Side-chain replacements in a minibinder against a Thermoproteus molybdopterin-binding protein

The target was a molybdopterin-binding protein from Thermoproteus, or possibly one domain of it, with this sequence: MYALVRLRGEIEGVGFKAVVSGDVAQALGLKVGDAVRIESPDGFSGARVVEIDGAMKSGILVTSDVYIALGRRARAVLLKKIERAFEASRIELALGTDAPISAEELRAVVSAIASARVPVFAKFTGYLYAGGGWVKVFVKGVEPREPAYISYDTAISVG

The starting design was a helical minibinder of 78 residues: SALDRAEEALVAYANTPDPTQEGLARLYRVLVQVVKRAARREGALHQLPDDLETLRDVHEDLSPWAAREARRKARERQ

Backbone model:
């Protein structure tokens, strides 16, 4: 389903969260707690639905970690409900940062995604704050299958 | 607003069973004129450049998927 990105958004911050309008929720069969894959021409991300707002104009609001990953100016996106997710044993990441991050900072970034309970997949992108700056996280691959949740037990490789 | 309705009309077209890039482009051109007429009628010409930029961005975001969907459906008919 294609949907408008509503940027007069009251969802500031991070956490891979979305608010959807009533018609978007009905069309995709979304409930609070469900996850969506979000695709723009400039990038892919995902979010967990935290609210269905029946008074909202048709579309989706997302947190900044998602919005920036969609290309900073995305006005319309393709939405897909994530019907089934697996558990990742391993993920391969690429990081966008001006300076190397420590193992502790990498764990903090991964922990933020894991605690958001959003399934990841190839090309999943998010922007997270670590080590005094923003870190672009790009998922290169997920094992054994995508989409998948990550946990603190998930093996991480950075390439 | 006229911009809100125009944006929603583009998305509604993109969600139809058989969207085409040409159909989306024709609808977009009509909606540009609708937004322009509304801006003149309401004395809101100062907002028009921003409104038209927003409408253009919606059209551009939708255009790649409309073209891809049309090709997929054409292959399925064979």
């Amino acid at each position: 389903m294609y949907a408008l990105v509503r940027l007069r958004g009251e969802i500031e911050g991070v956490g891979f969260k979305a608010v959807v309008s009533g018609d978007v929720a009905q069309a995709l069969g979304l409930k609070v707690g469900d996850a969506v894959r979000i695709e723009s021409p400039d990038g892919f991300s995902g979010a967990r639905v935290v609210e269905i707002d029946g008074a909202m104009k048709s579309g989706i609001l997302v947190t900044s970690d998602v919005y920036i990953a969609l290309g900073r100016r995305a006005r319309a996106v393709l939405l897909k409900k994530i019907e089934r997710a697996f558990e990742a044993s391993r993920i391969e990441l690429a990081l966008g940062t001006d300076a190397p991050i420590s193992a502790e900072e990498l764990r903090a970034v991964v922990s933020a995604i894991a605690s958001a309970r959003v399934p990841v997949f190839a090309k999943f992108t998010g922007y997270l704050y670590a080590g005094g700056g923003w870190v672009k996280v790009f998922v290169k691959g997920v094992e054994p299958r995508e989409p998948a949740y990550i946990s603190y037990d998930t093996a991480i490789s950075v390439g | 607003s006229a911009l809100d309705r125009a944006e929603e009309a583009l998305v509604a077209y993109a969600n139809t069973p058989d969207p085409t890039q040409e159909g989306l482009a024709r609808l977009y051109r009509v909606l540009v004129q609708v937004v322009k007429r509304a801006a003149r009628r309401e004395g809101a010409l100062h907002q028009l450049p921003d409104d038209l930029e927003t409408l253009r961005d919606v059209h551009e975001d939708l255009s790649p998927w409309a073209a891809r969907e049309a090709r997929r459906k054409a292959r399925e008919r064979q």

The site spanned several target strands and their neighbouring loops. The binder's first helix laid Val11, Ala14 and Asn15 against target Tyr2, while its Asp4, Glu7 and Glu8 formed salt bridges with target Lys57 or Arg6. From the binder's third helix, Val58, Leu62 and Trp65 covered a surface that included target Tyr2, Leu4, Pro41, Ala76 and Leu78, and Asp57 and Asp61 met the target loop around Arg75.

All the structures and outcomes that follow came from computation, and none was measured in an experiment.

The first design changed binder Asn15 to Val and Val58 to Glu, and predicted affinity for the target fell steeply. Asn15 had rested against target Tyr2 and hydrogen-bonded to its backbone, while Val58 had covered target Leu4. With both replaced, the binder could not be placed reliably. A valine side chain cannot make that hydrogen bond, and glutamate is costly to bury against leucine, so either could have been responsible. The starting design stayed in place.

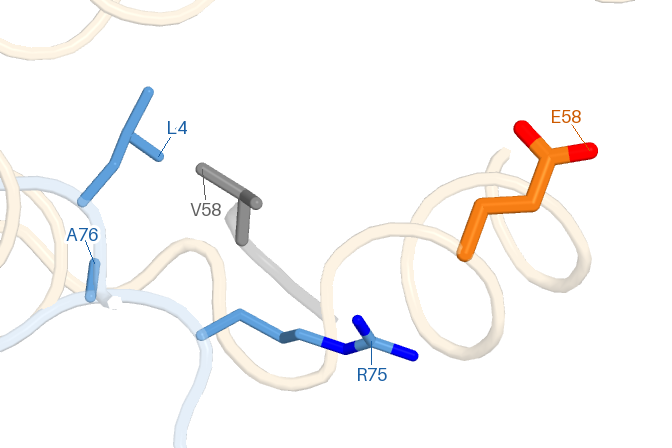
Binder Val58 to Glu is laid onto the earlier pose, with the old side chain in gray, the new one in orange, and target Leu4, Arg75 and Ala76 in blue. These views use one predicted model apiece and draw its polar contacts as dashes; a bond that most other predictions lack is treated as absent in the text.

Next, Ala66 to Ile in the binder's third helix was computed against the starting design, and the outcome was positive for binding. Both side chains only grazed target Tyr2, and elsewhere binder Glu8 lost its salt bridge with target Arg6, so the contacts did not explain the gain. The larger hydrophobic group may have improved packing within the binder. Ile66 was carried forward.

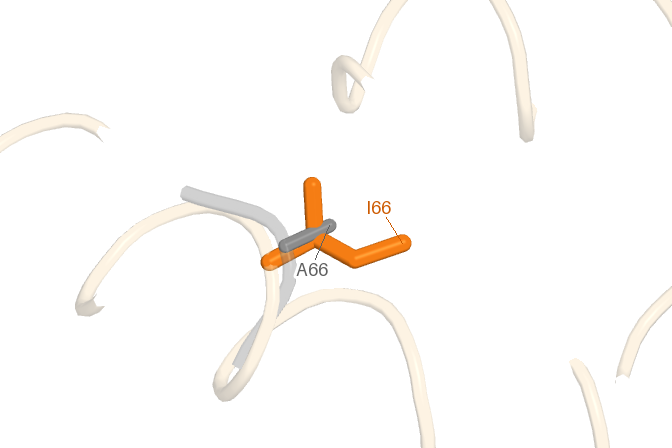
Binder Ala66 to Ile is shown with no target residue near enough to be drawn.

The variant with Asp4 to Gly behaved, in the prediction, as a binder equivalent to the best design so far. Near the start of the first helix, Asp4 had leaned on target Lys57 and formed a salt bridge with it. Glycine made no lasting contact, while binder Asp61 picked up target Pro41. That salt bridge apparently contributed little, as is common where water competes for the charges. Asp4 was retained.

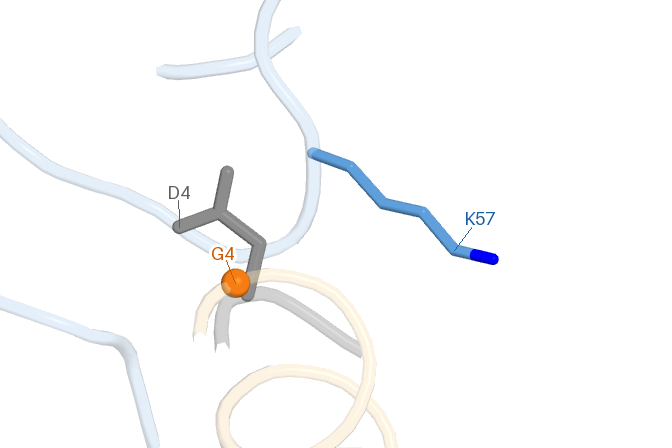
Binder Asp4 to Gly is shown beside target Lys57.

When Glu8 to Tyr and Asn15 to Leu went into the binder's first helix, modelled affinity dropped sharply. Glu8 had lain against target Lys57, and Asn15 had held the backbone of target Tyr2; afterwards there was no trustworthy arrangement of the complex to inspect. Leucine is close to asparagine in size but lacks its amide, which made the missing hydrogen bond a plausible cause, although the bulky tyrosine could also have interfered. Neither replacement was kept.

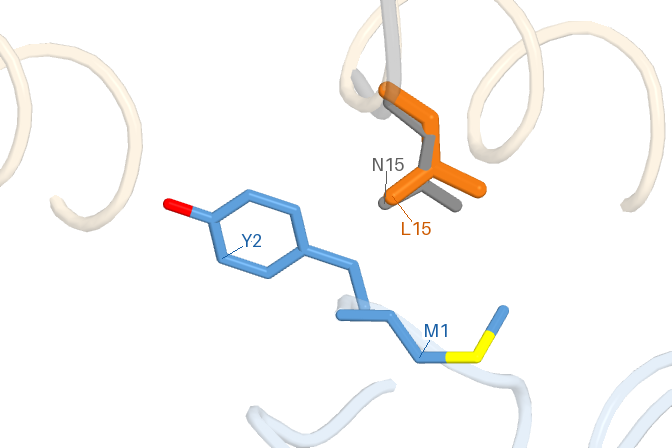
Binder Asn15 to Leu is overlaid on the earlier pose, near target Met1 and Tyr2.

Asn15 to Trp together with Asp57 to Trp was computed against the best design so far, with a strongly negative outcome for binding. Binder Asp57 had sat against target Arg73 and Arg75, pairing its charge with Arg73. This design removed both that charge and the amide that bonded to target Tyr2, and its position on the target became uncertain. Lost polar contacts or crowding by either indole ring could have explained it, and the design was set aside.

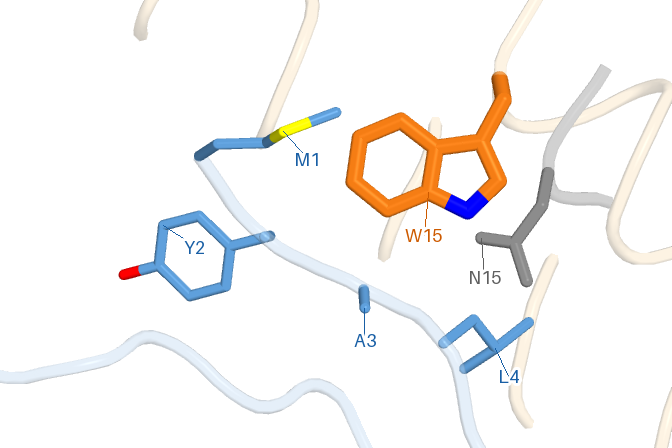
Binder Asn15 to Trp is shown with target Met1, Tyr2, Ala3 and Leu4.

The variant carrying Glu7 to Ser and Trp65 to Phe was predicted to be a greatly improved binder. Ser7 stayed against target Leu4 but gave up the salt bridge that glutamate had been making with target Lys57. Phe65 kept the tryptophan's contacts with target Tyr2, Glu39, Ser40 and Leu78 and also reached Pro41. Binder Asp61 met that proline too, and binder Arg68 gained a salt bridge with target Glu39. The smaller side chains may have let the helices settle closer, though the credit could not be divided between them. Both joined Ile66 in the best design so far.

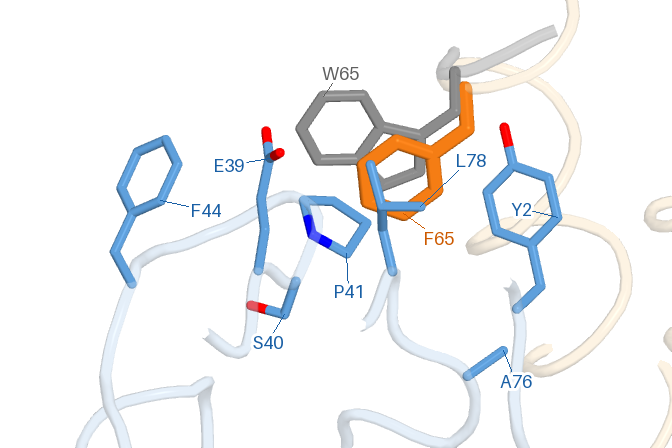
Binder Trp65 to Phe is shown among target Tyr2, Glu39, Ser40, Pro41, Phe44, Ala76 and Leu78.

When Glu8 to Arg alone was put into the binder, expected affinity fell a long way. Glutamate had touched target Lys57, whereas arginine found no stable partner, and the binder shifted on the target. A likely reason was repulsion, since the replacement put a positive charge where the first helix had faced target Lys57 and Arg6. Glu8 stayed.

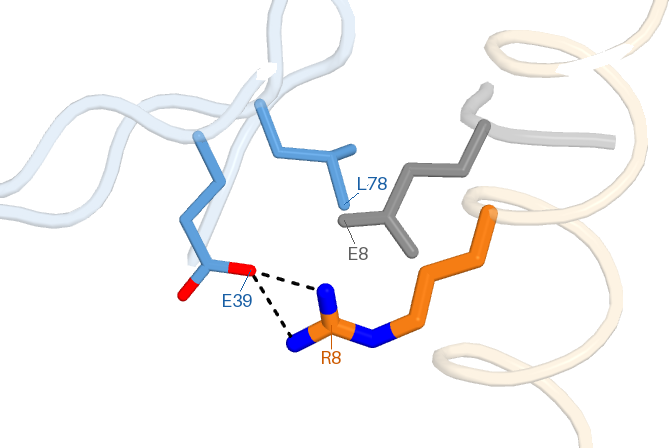
Binder Glu8 to Arg is shown with target Glu39 and Leu78, the old binder laid onto the new pose.

Computing Asn15 to Gln with Lys36 to Arg against the best design so far gave a negative outcome for binding. Gln15 preserved the hydrogen bond and packing with target Tyr2 and added contact with Met1. Position 36, in the second helix, had no persistent target contact in either form. Elsewhere, binder Phe65 reached target Val77, but binder Val11 lost target Ala3, and binder Arg56 came near the like charge of target Arg73. The longer amide may have kept its bond by nudging the binder out of register, although an effect of Arg36 could not be excluded. Both were dropped.

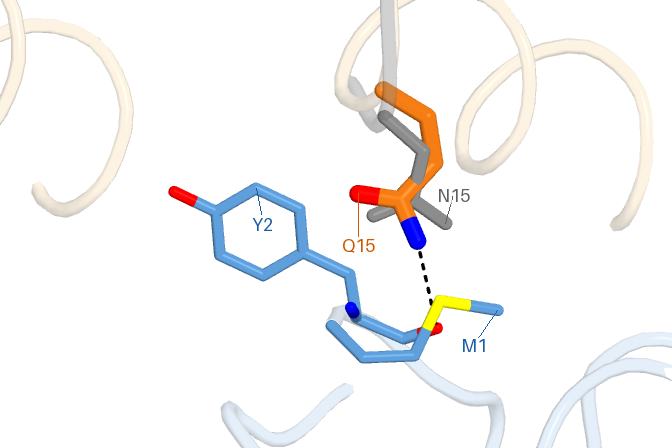
Binder Asn15 to Gln is shown next to target Met1 and Tyr2.

The variant with Val58 to Gly was modelled as a severely compromised binder. From the third helix, valine had pressed against target Leu4 and Arg75, and with glycine no dependable binding position emerged. Glycine offers no side chain to cover a hydrophobic surface and also tends to loosen helices, so the loss could have reflected both effects. Val58 was retained.

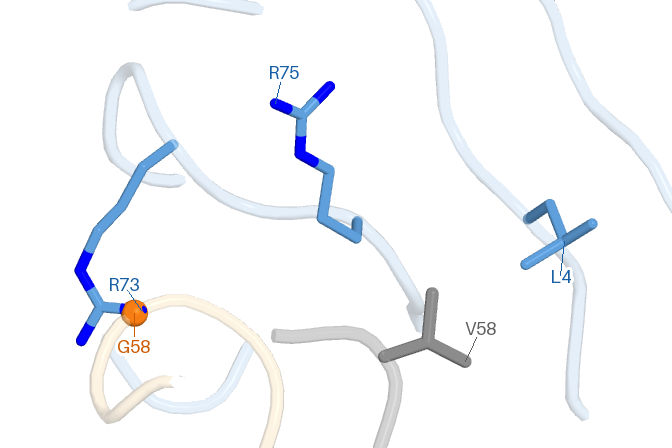
Binder Val58 to Gly is superimposed on the earlier pose, with target Leu4, Arg73 and Arg75.

When Glu8 to Gln went into the binder, predicted affinity held. Where glutamate had rested on target Lys57, glutamine only brushed Lys57 and Leu4. Taken with the arginine result, this suggested that position 8 could spare its negative charge but tolerated a positive one poorly. The best design so far was unchanged.

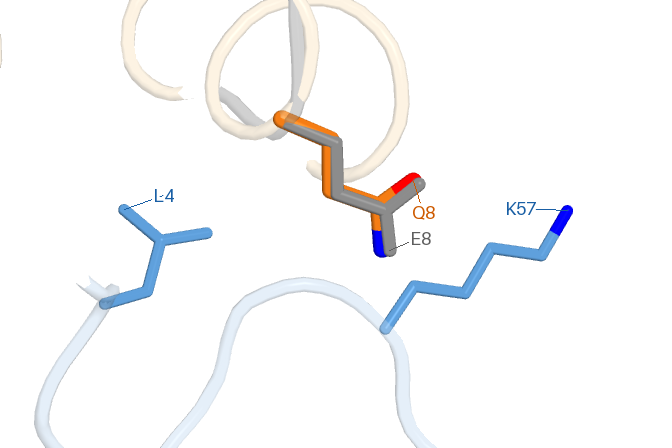
Binder Glu8 to Gln is shown near target Leu4 and Lys57.

Asp57 to Glu and Ile66 to Trp, computed together against the best design so far, came out heavily negative for binding. Glu57 still lay along target Arg75, but its salt bridge moved there from Arg73. Trp66 lost even the light touch that isoleucine had on target Tyr2. These modest changes hardly explained so large a fall; the big ring may have disturbed the binder's own packing, but it was not tested separately. Neither was adopted.

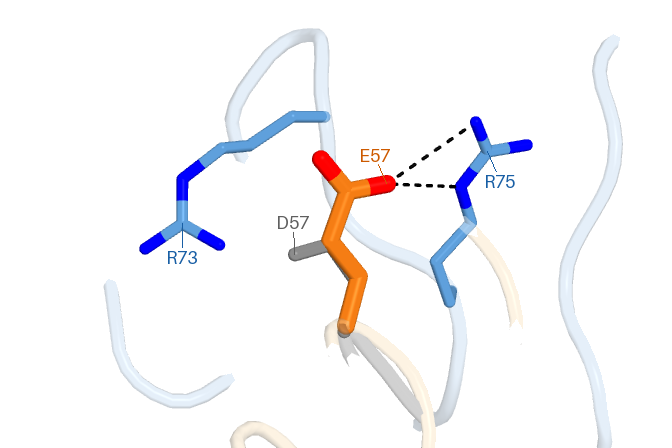
Binder Asp57 to Glu is shown with target Arg73 and Arg75.

The variant combining Glu8 to Gln, Thr54 to Glu and Phe65 to Leu behaved as an improved binder in the prediction. Gln8 kept contact with target Lys57. Thr54 had simply rested on target Arg75, whereas Glu54 also formed salt bridges with it and with target Arg6, a natural match for this basic patch. Leu65 held on to target Tyr2, Glu39, Ser40 and Pro41 and exchanged Leu78 for Val77.

Around them, binder Pro64 met target Pro41, binder Ile66 settled onto target Tyr2, and binder Arg68 hydrogen-bonded to the backbone of target Ser40. Binder Asp4 lost a salt bridge to target Arg6, and binder Val58 lost touch with target Arg75. Because Gln8 alone had been neutral, the gain probably came from the new charge pairing, the smaller side chain at 65, or both. All three replacements were carried forward.

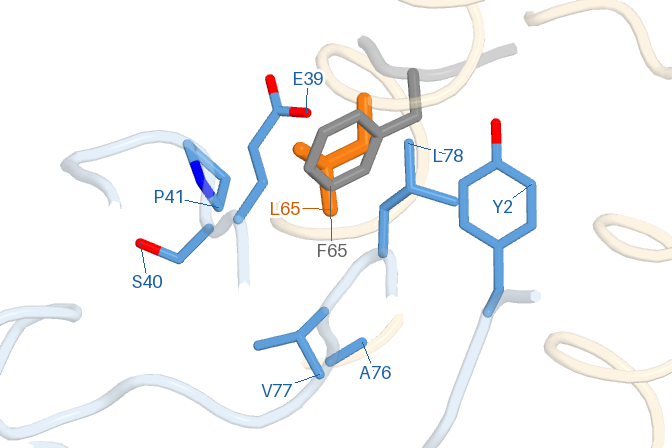
Binder Phe65 to Leu is shown among target Tyr2, Glu39, Ser40, Pro41, Ala76, Val77 and Leu78.

With Asp61 to Gln in the binder, computed affinity stayed about level. Aspartate had touched target Pro41 and Ala76 and hydrogen-bonded to the backbone of Arg75 and Ala76. Glutamine kept those bonds, also reached the backbone of Arg73, and lay against Pro41, Ala74 and Arg75, while binder Asp57 slipped off target Arg75. Bonding to the backbone here seemed not to require a charge. Asp61 remained.

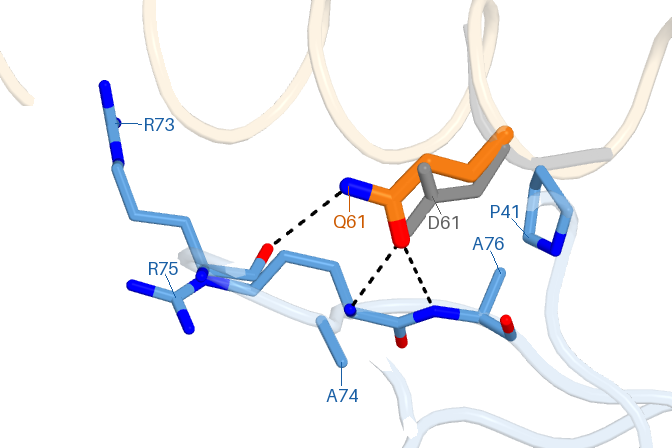
Binder Asp61 to Gln is shown with target Pro41, Arg73, Ala74, Arg75 and Ala76.

Glu53 to Asp, Leu65 to Tyr and Arg72 to Lys, all in the binder's third helix, were computed against the best design so far, and the outcome was very negative for binding. Glu53 had only skimmed target Arg73, Leu65 had occupied the surface by target Tyr2 and Pro41, and Arg72 had paired with target Glu39 while lying near target Lys80. The new complex was too uncertain to interpret. Burying the tyrosine hydroxyl may have been costly; bulk alone was a weaker explanation, since tryptophan had fitted earlier. The other two replacements might also have contributed, and none was kept.

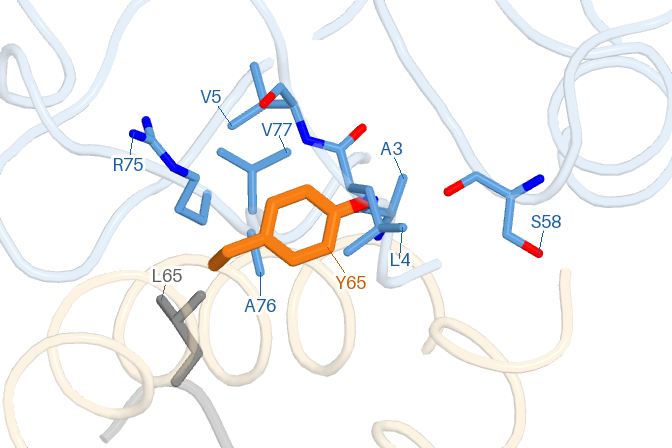
Binder Leu65 to Tyr is laid onto the earlier pose, with target Ala3, Leu4, Val5, Ser58, Arg75, Ala76 and Val77.

The variant with Leu62 to Val was predicted to bind about as well as the best design so far. Leucine had spanned target Tyr2 and Ala76, and the shorter valine scarcely reached Ala76. Binder Gln8 gained contact with target Leu4, while binder Glu54 lost its bridge to target Arg6 and binder Asp57 left target Arg75. The contacts did not show why these losses cost so little. Leu62 stayed.

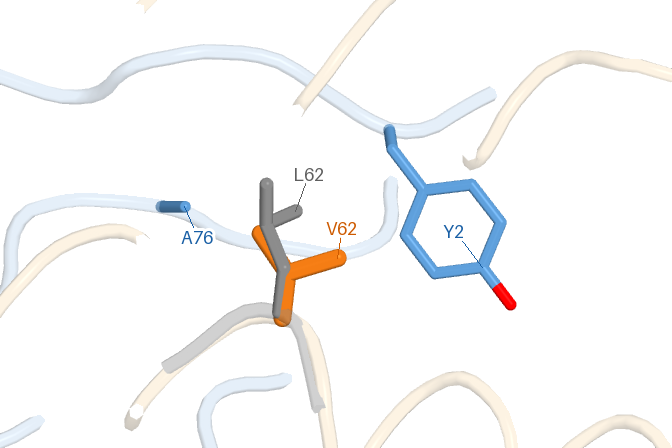
Binder Leu62 to Val is shown beside target Tyr2 and Ala76.

When Ala14 to Thr and Glu60 to Asp were put into the binder, expected affinity held steady. Threonine sat against target Tyr2 as alanine had, and the shorter Asp60 gave up only a glancing contact with target Pro41. Position 14 apparently had room for a slightly larger group, and position 60 seemed peripheral. Neither replacement was taken up.

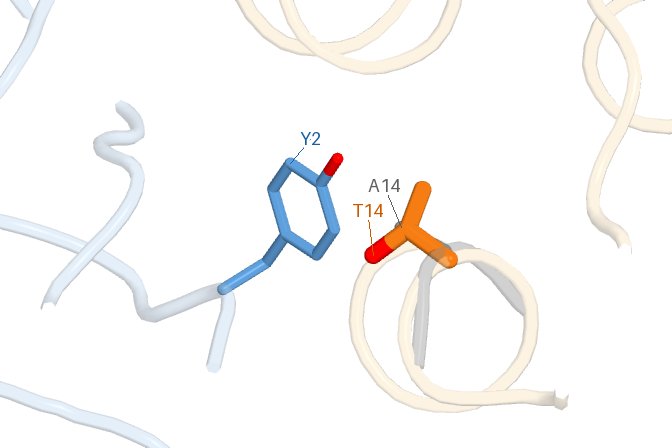
Binder Ala14 to Thr is shown with target Tyr2.

The best design overall therefore carried Glu7 to Ser, Glu8 to Gln, Thr54 to Glu, Trp65 to Leu and Ala66 to Ile. It ranked far above the start in predicted binding, with a confidently modelled interface, and had this sequence: SALDRASQALVAYANTPDPTQEGLARLYRVLVQVVKRAARREGALHQLPDDLEELRDVHEDLSPLIAREARRKARERQ

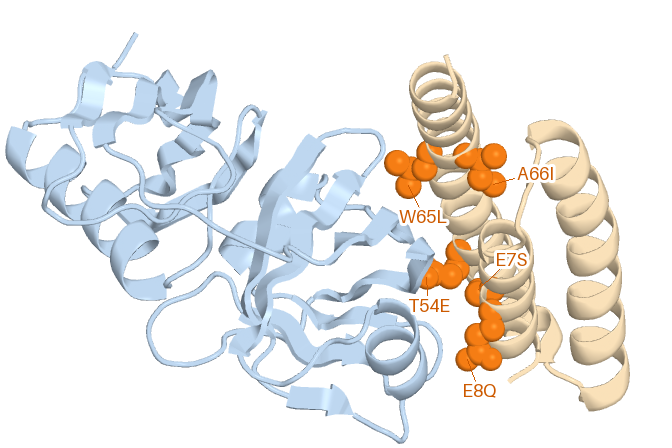
The whole final complex is shown with the target in pale blue, the binder in pale orange, and side chains that differ from the start as orange spheres.

For this target, the predictions favored hydrophobic cover over target Tyr2 and Leu4, supplied by binder Val11, Val58 and their neighbours, with isoleucine at 66. They favored asparagine at binder position 15, bonded to the backbone of target Tyr2, and leucine or phenylalanine at 65, although both positions were only ever changed alongside others. Around that centre, the preferred design set binder Glu54 against target Arg6 and Arg75, a hydrogen-bonding side chain at 61 against the target backbone, and binder Arg68, Arg72 and Glu69 against the opposite charges of target Glu39 and Lys80.

Binder positions 4, 14, 60 and 62 tolerated the replacements tried. The predictions weighed most clearly against arginine at 8 and glycine at 58 and, less certainly because the changes came in groups, against replacing Asn15 or placing glutamate at 58, tyrosine at 65, tryptophan at 66, or a larger side chain at 57.